Researcher: The target is a KTSC domain-containing protein from Peptoniphilaceae: MSNYNLENFKEDIKANREFEFSYHDKMYSLTFSKEGYIFTDICGKKDLVFNSYADLLNYTKIEGKNIEEIISEKLYDDLSVY

The starting minibinder is: NLTLAEVVALYARAFGKENPENAEEGERLAREAPPVETLEFMIGEAKSERMRKRLEFLLRWVEKQIEKAQ

Structure prediction before any mutation:
Amino acid sequence: MSNYNLENFKEDIKANREFEFSYHDKMYSLTFSKEGYIFTDICGKKDLVFNSYADLLNYTKIEGKNIEEIISEKLYDDLSVY
Amino acid sequence: NLTLAEVVALYARAFGKENPENAEEGERLAREAPPVETLEFMIGEAKSERMRKRLEFLLRWVEKQIEKAQ
């Protein structure tokens, strides 16, 4: 993912792809199901469910940062897109 | 197909916990006792590419934690 940028992320969001990434030694995922679009803090055992990825990205922060910021500034340690 | 949280729970169970209650317990155990061989075994037994890729993501994370502990 060395050249993965914000435009790529937005394209993958529109395609309803799923994501897993690590940031500051914690793992997170963005998934979707019949229940909605799900942000999971895997280490914290916390799921937040939204009606769209747009809402998920608007309202979810990790340590005060937007997920888009974490992705576009390459602050994550690892990222997989599915 | 399993989510990453479900993969972490399976890893914790394979590590010898009789009934891991959640992914957080699995991640804590992975950080404290890094049985990489267990993850490698699970990767070899994975029944789908998606599951294998999720296990490989977890393995990379575990290996990073081991490196940091050294």

Modeller: All structures and outcomes here are computed rather than measured, with each mutation's effect inferred from how a predicted interface is rated.

Researcher: The first trial makes p.Leu4Tyr in the binder's helix 1 and p.Phe57Lys in helix 4. What happens?

Modeller: Predicted affinity falls sharply, and no reliable pose emerges. Leu4 originally rests on target Glu20 and Ile42, while Phe57 covers target Glu20, Phe21, Met27, Asp78 and Leu79. Lysine probably cannot replace that broad ring, though the bulkier Tyr4 may also interfere.

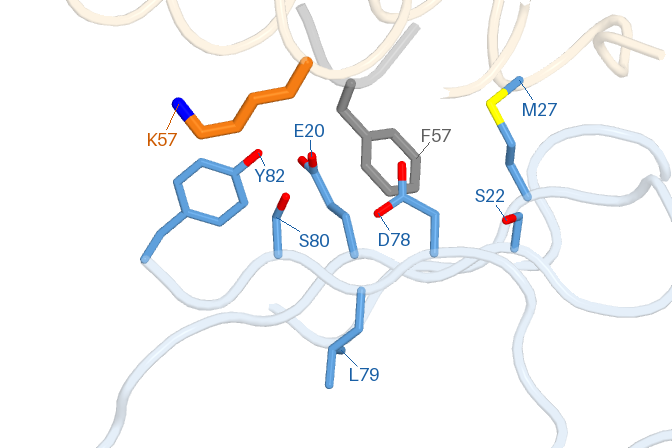
Mutation p.Phe57Lys, overlaid on the earlier pose near target Glu20, Met27 and Asp78, with the old side chain gray, the new orange and target residues blue. These views use one predicted model apiece and draw its polar contacts as dashes; some don't hold up in repeat predictions, and the text doesn't count them.

Researcher: What about p.Glu27Met in helix 2 with p.Arg54Gly in helix 4?

Modeller: This is a far poorer predicted binder, with no dependable placement. Binder Glu27 has no steady contact to lose, but Arg54 forms salt bridges with target Glu18 and Glu20 and lies against target Tyr82. Glycine removes that side chain and may loosen the helix.

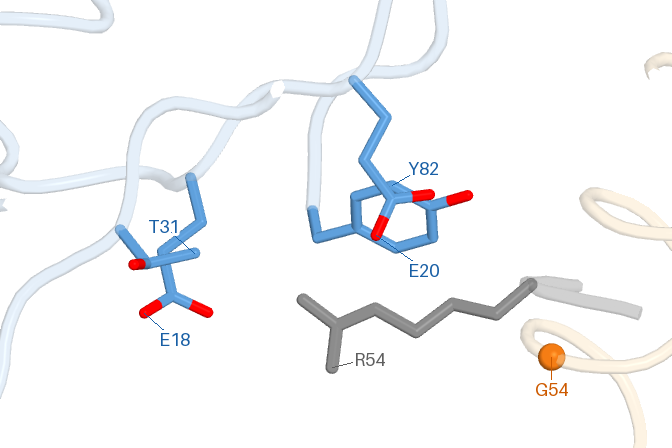
Mutation p.Arg54Gly, overlaid on the earlier pose near target Glu18, Glu20 and Tyr82.

Researcher: And p.Ala5Phe in helix 1 with p.Asn22Trp in helix 2?

Modeller: Predicted affinity rises greatly, making this the parent sequence. Neither new ring touches the target steadily. Elsewhere, binder Leu2 gains a backbone-to-backbone hydrogen bond with target Cys43 and packing against target Cys43 and Lys45, while Arg54 loses its bridge to target Glu18 and its packing against target Glu20. The benefit looks indirect, and neither mutation can be credited alone.

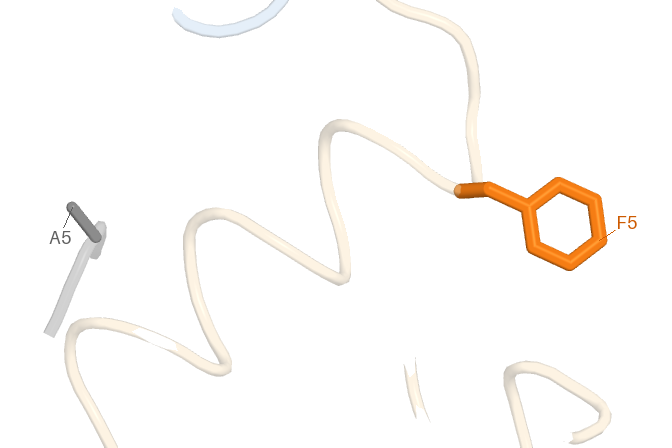
Mutation p.Ala5Phe, with the old binder overlaid on the new pose and no target residue close enough to draw.

Researcher: How does p.Val7Tyr in helix 1 fare with p.Lys64Arg in helix 4?

Modeller: It scores far below the parent sequence. Tyr7 settles against target Met27 and Ile42, which valine only grazes. Position 64 trades its salt bridge with target Asp77 for one with target Asp78 and a hydrogen bond to target Ser22. Binder Leu2 and Arg60 lose their hydrogen bonds, however, which may outweigh those gains.

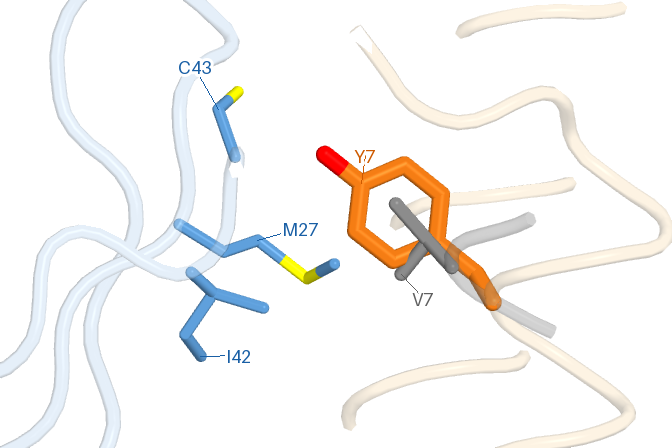
Mutation p.Val7Tyr beside target Met27, Ile42 and Cys43.

Researcher: What follows from p.Leu2Val in the opening loop and p.Arg54Leu?

Modeller: The modelled interaction gets much weaker, and the pose changes. Val2 only brushes target Cys43, without the backbone bond. Position 54 leaves target Glu20 and Tyr82 and skims target Thr40 and Ile42. Leucine cannot form arginine's salt bridge, but either mutation could drive the shift.

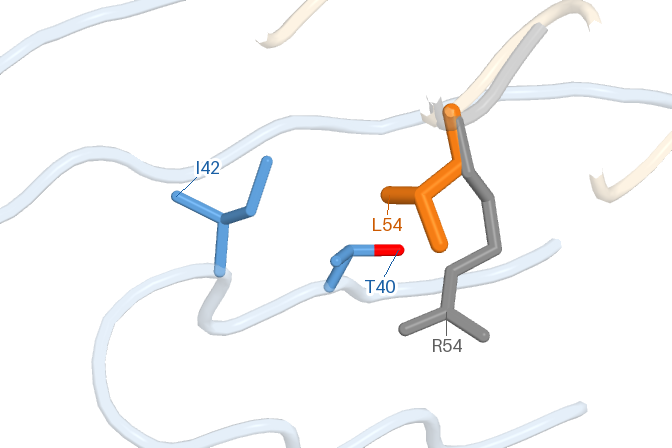
Mutation p.Arg54Leu near target Thr40 and Ile42, with the old binder overlaid on the new pose.

Researcher: Suppose helix 4 takes p.Trp61His and p.Gln65Lys?

Modeller: Predicted affinity is about the same, so the parent sequence stays. Trp61 hydrogen-bonds to the backbone of target Asp25 and lies against target Asp25, Met27 and Cys43. Histidine keeps the Asp25 and Met27 packing, suggesting that a smaller ring can suffice. Lys65, like glutamine, hardly reaches target Asp25.

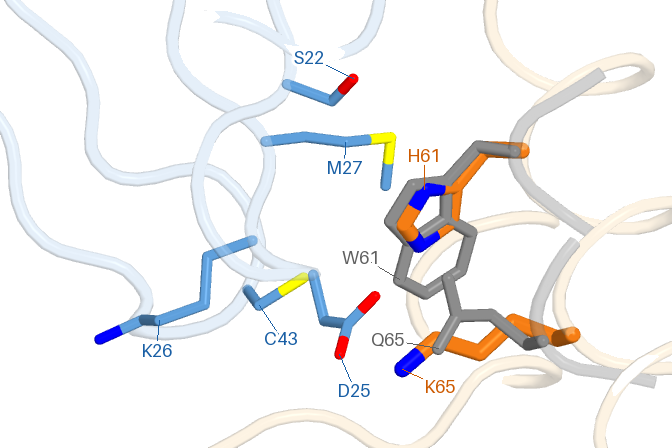
Mutations p.Trp61His and p.Gln65Lys near target Asp25, Met27 and Cys43.

Researcher: And p.Trp61Leu with p.Gln65Arg, at those same positions?

Modeller: Predicted affinity is far lower, and the binder cannot be placed reliably. Leucine lacks a flat ring to lay over target Asp25 and Met27, so hydrophobicity alone may be insufficient. Arg65 could also contribute.

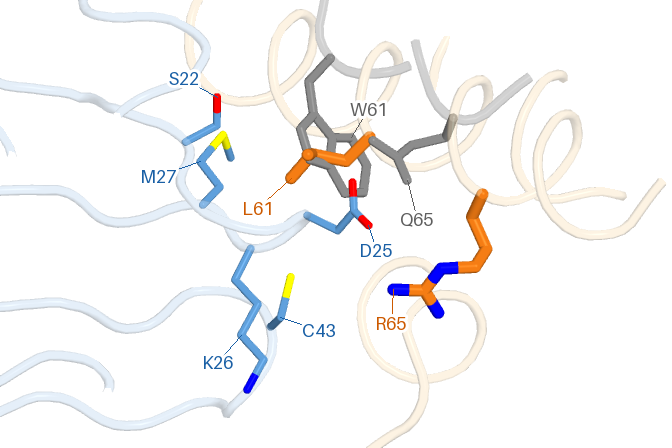
Mutations p.Trp61Leu and p.Gln65Arg near target Asp25, Met27 and Cys43.

Researcher: What does p.Asn1Gln at the binder's tip do with p.Trp61Arg?

Modeller: The pair gives a much poorer predicted binder, in a different pose. Arg61 keeps contact with target Met27 and pairs with target Asp78, but loses tryptophan's contacts with target Asp25 and Cys43. Position 1, previously peripheral, now rests on target Asp25. The new salt bridge apparently does not compensate for the ring.

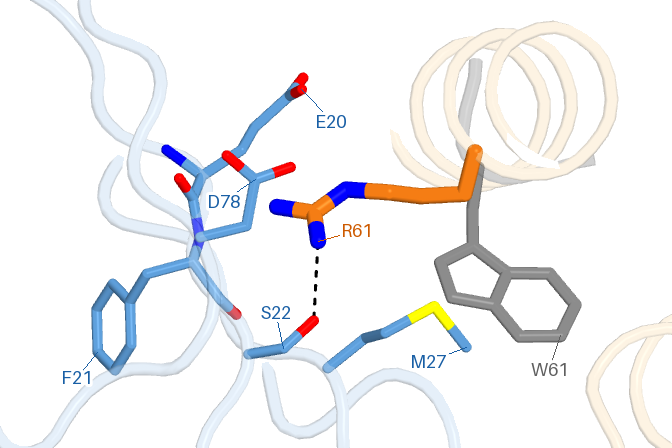
Mutation p.Trp61Arg near target Met27 and Asp78, with the old binder overlaid on the new pose.

Researcher: How about p.Glu45Lys in the binder's helix 3 with p.Gln65Met?

Modeller: The modelled interaction gets stronger, and both mutations join the parent sequence. Met65 sits against target Asp25, which glutamine scarcely reaches, while binder position 45 has no steady contact before or after. The added packing or the changed overall charge might help, even though binder Arg13 now approaches the like-charged target Lys45.

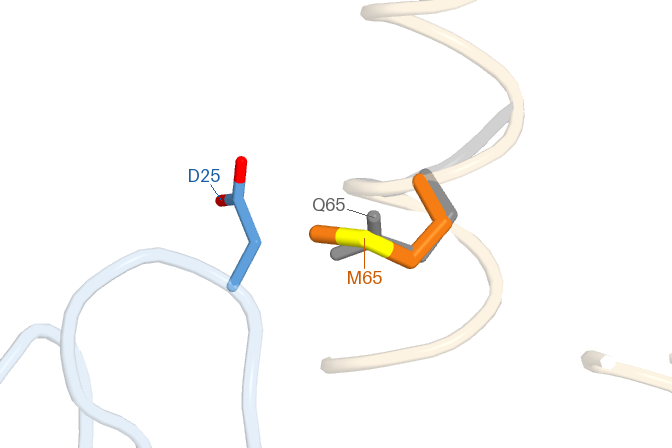
Mutation p.Gln65Met beside target Asp25.

Researcher: What comes of p.Leu2Met with p.Ala30Val in helix 2?

Modeller: This scores about level with the parent sequence and is not kept. Met2 preserves leucine's backbone bond to target Cys43 and its packing against target Cys43 and Lys45, plausibly because both side chains are long and nonpolar. Binder position 30 makes no lasting contact either way.

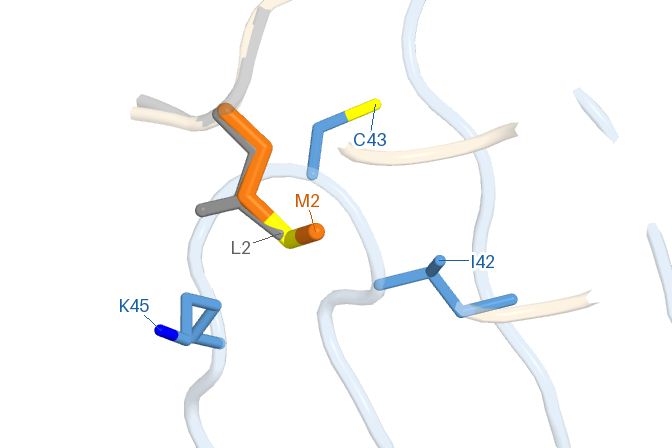
Mutation p.Leu2Met beside target Ile42, Cys43 and Lys45.

Researcher: And p.Tyr11Phe in helix 1 together with p.Trp61Arg?

Modeller: Predicted affinity falls steeply, leaving no trustworthy pose. Phenylalanine lacks the hydroxyl with which Tyr11 can hydrogen-bond to target Glu20, and arginine again removes the ring over target Met27. Since Arg61 appears in another large drop, the hydroxyl's own worth is unclear.

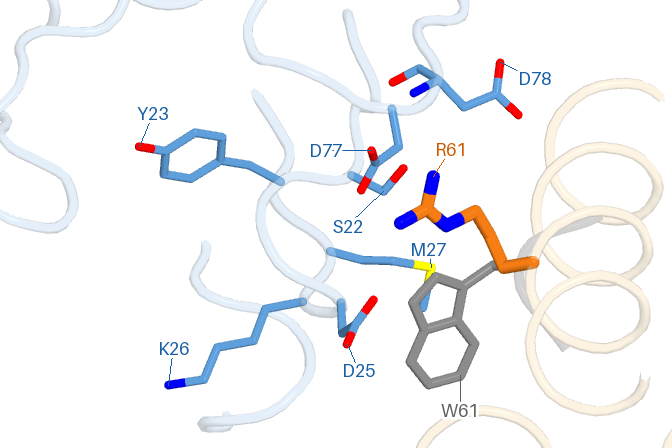
Mutation p.Trp61Arg, overlaid on the earlier pose near target Asp25, Met27 and Asp78.

Researcher: What if p.Asn1Gln accompanies the reversal p.Met65Gln?

Modeller: Predicted affinity hardly moves, and the parent sequence stands. Gln1 leans on target Cys43, which asparagine only brushes, while Gln65 gives up the packing against target Asp25. These effects may cancel, or Met65 may matter little.

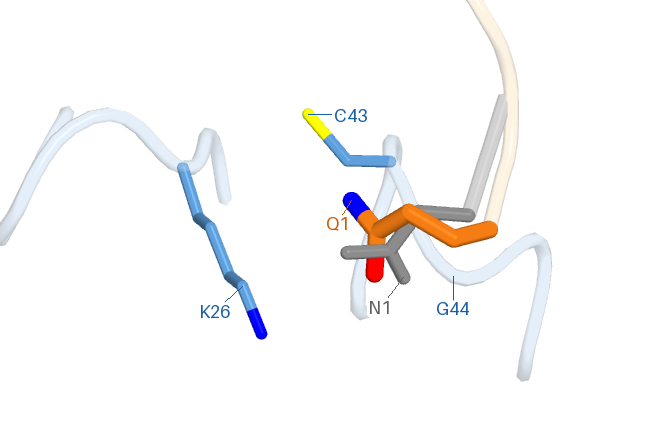
Mutation p.Asn1Gln near target Lys26, Cys43 and Gly44.

Researcher: How do p.Arg60Ser and p.Met65Arg, both in helix 4, compare?

Modeller: They score far below the parent sequence. Arg60 makes a salt bridge with target Asp78 and a hydrogen bond to target Ser80, whereas serine offers only a hydrogen bond to that aspartate. Arg65 bonds to the backbone of target Asp25, and binder Lys64 switches from target Asp77 to Asp78. Losing arginine's reach across two partners is a plausible cause.

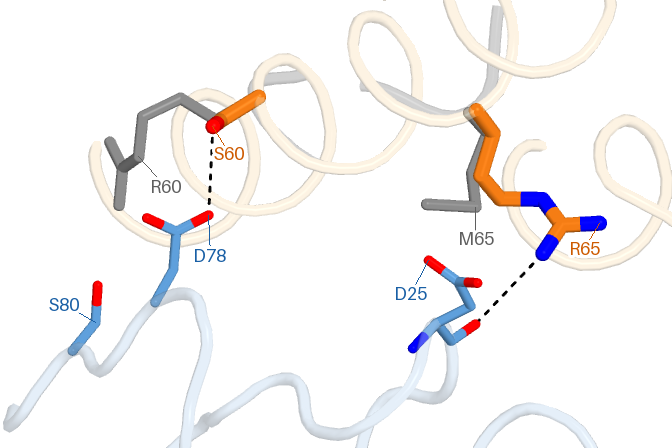
Mutations p.Arg60Ser and p.Met65Arg near target Asp25, Asp78 and Ser80.

Researcher: What happens with p.Arg54Ile and p.Arg60Tyr?

Modeller: The modelled interaction gets far weaker, with no settled pose. The two arginines pair with target Glu20 and Asp78, respectively. Neutral replacements probably suit these acidic strands poorly, though the trial cannot separate their effects.

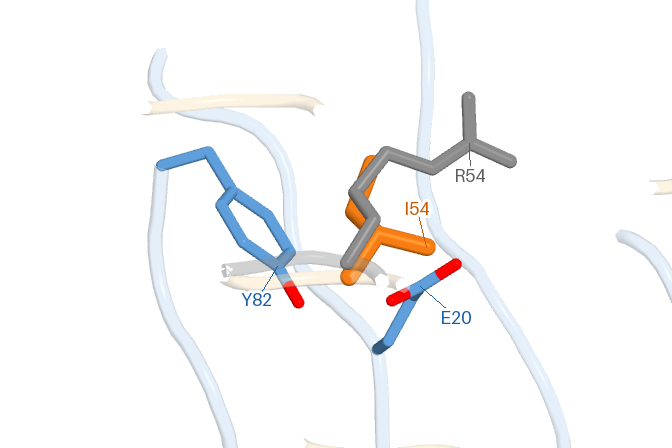
Mutation p.Arg54Ile, overlaid on the earlier pose near target Glu20 and Tyr82.

Researcher: And p.Leu10Phe in helix 1 with p.Arg60Lys?

Modeller: Predicted affinity is much lower. Lys60 keeps the salt bridge to target Asp78 but not the hydrogen bond to target Ser80. Phe10 presses on target Ile42, which leucine only skims, and binder Leu58 loses contact with target Met27. Charge alone may be insufficient at position 60, or the new ring may disturb the fit.

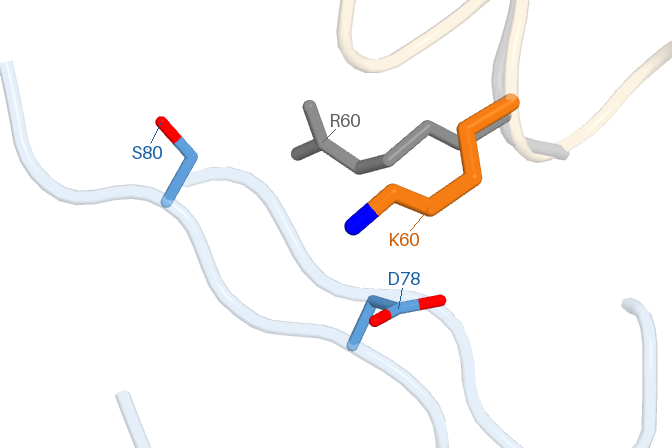
Mutation p.Arg60Lys beside target Asp78 and Ser80.

Researcher: What about p.Asn1Gln with p.Lys68Arg in helix 4?

Modeller: The modelled interaction is essentially unchanged, and neither mutation is kept. Arg68 reproduces lysine's packing and salt bridge with target Asp25, so either positive side chain seems to serve. Gln1, like asparagine, just grazes target Lys26, Cys43 and Gly44.

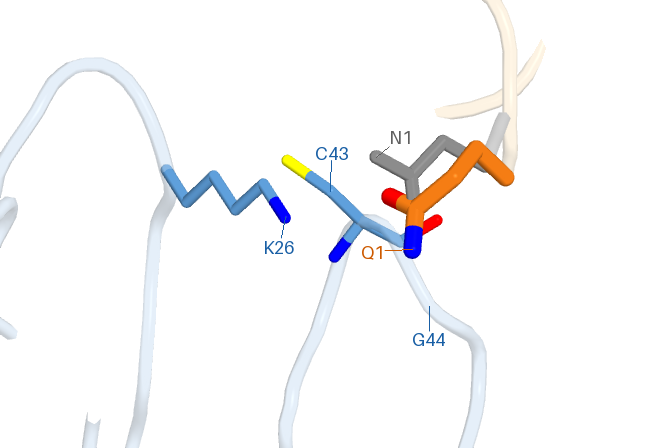
Mutation p.Asn1Gln beside target Lys26, Cys43 and Gly44.

Researcher: Which design comes out best overall?

Modeller: The one carrying p.Ala5Phe, p.Asn22Trp, p.Glu45Lys and p.Gln65Met, a far better predicted binder than the start: NLTLFEVVALYARAFGKENPEWAEEGERLAREAPPVETLEFMIGKAKSERMRKRLEFLLRWVEKMIEKAQ

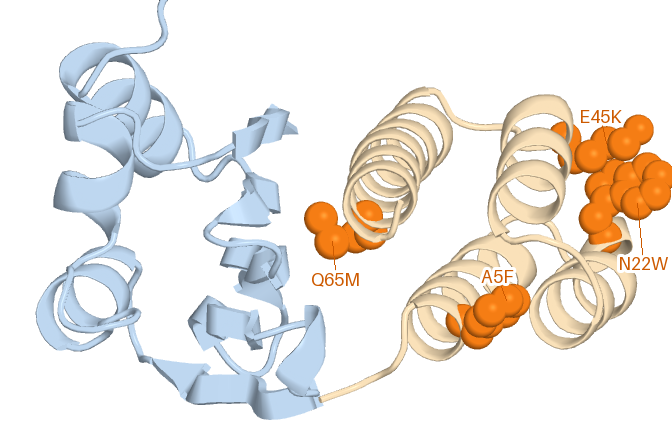
The whole final complex, with the target pale blue, the binder pale orange and side chains that differ from the start as orange spheres.

Researcher: So what does this target want from a binder?

Modeller: The predictions favor a helix 4 with aromatic rings flanked by positive charges. Phe57 covers target Phe21 and Met27, Leu58 adds nonpolar packing, and position 61 suits tryptophan or histidine. Arg50, Arg54, Arg60 and Lys64 pair with target Glu18, Glu20, Asp78 and Asp77, respectively, with Arg60 also reaching target Ser80. Lysine or arginine at 68 meets target Asp25.

Outside that helix, they favor leucine or methionine at binder position 2, with its backbone bonded to target Cys43, and the best design retains Tyr11 against target Glu20. Positions without steady contacts can matter too.

Because the mutations come in pairs, individual causes remain inferences. Still, the predictions argue against removing the rings at 57 and 61, replacing Arg54 or Arg60, or adding bulk at 7 or 10 at the expense of existing contacts.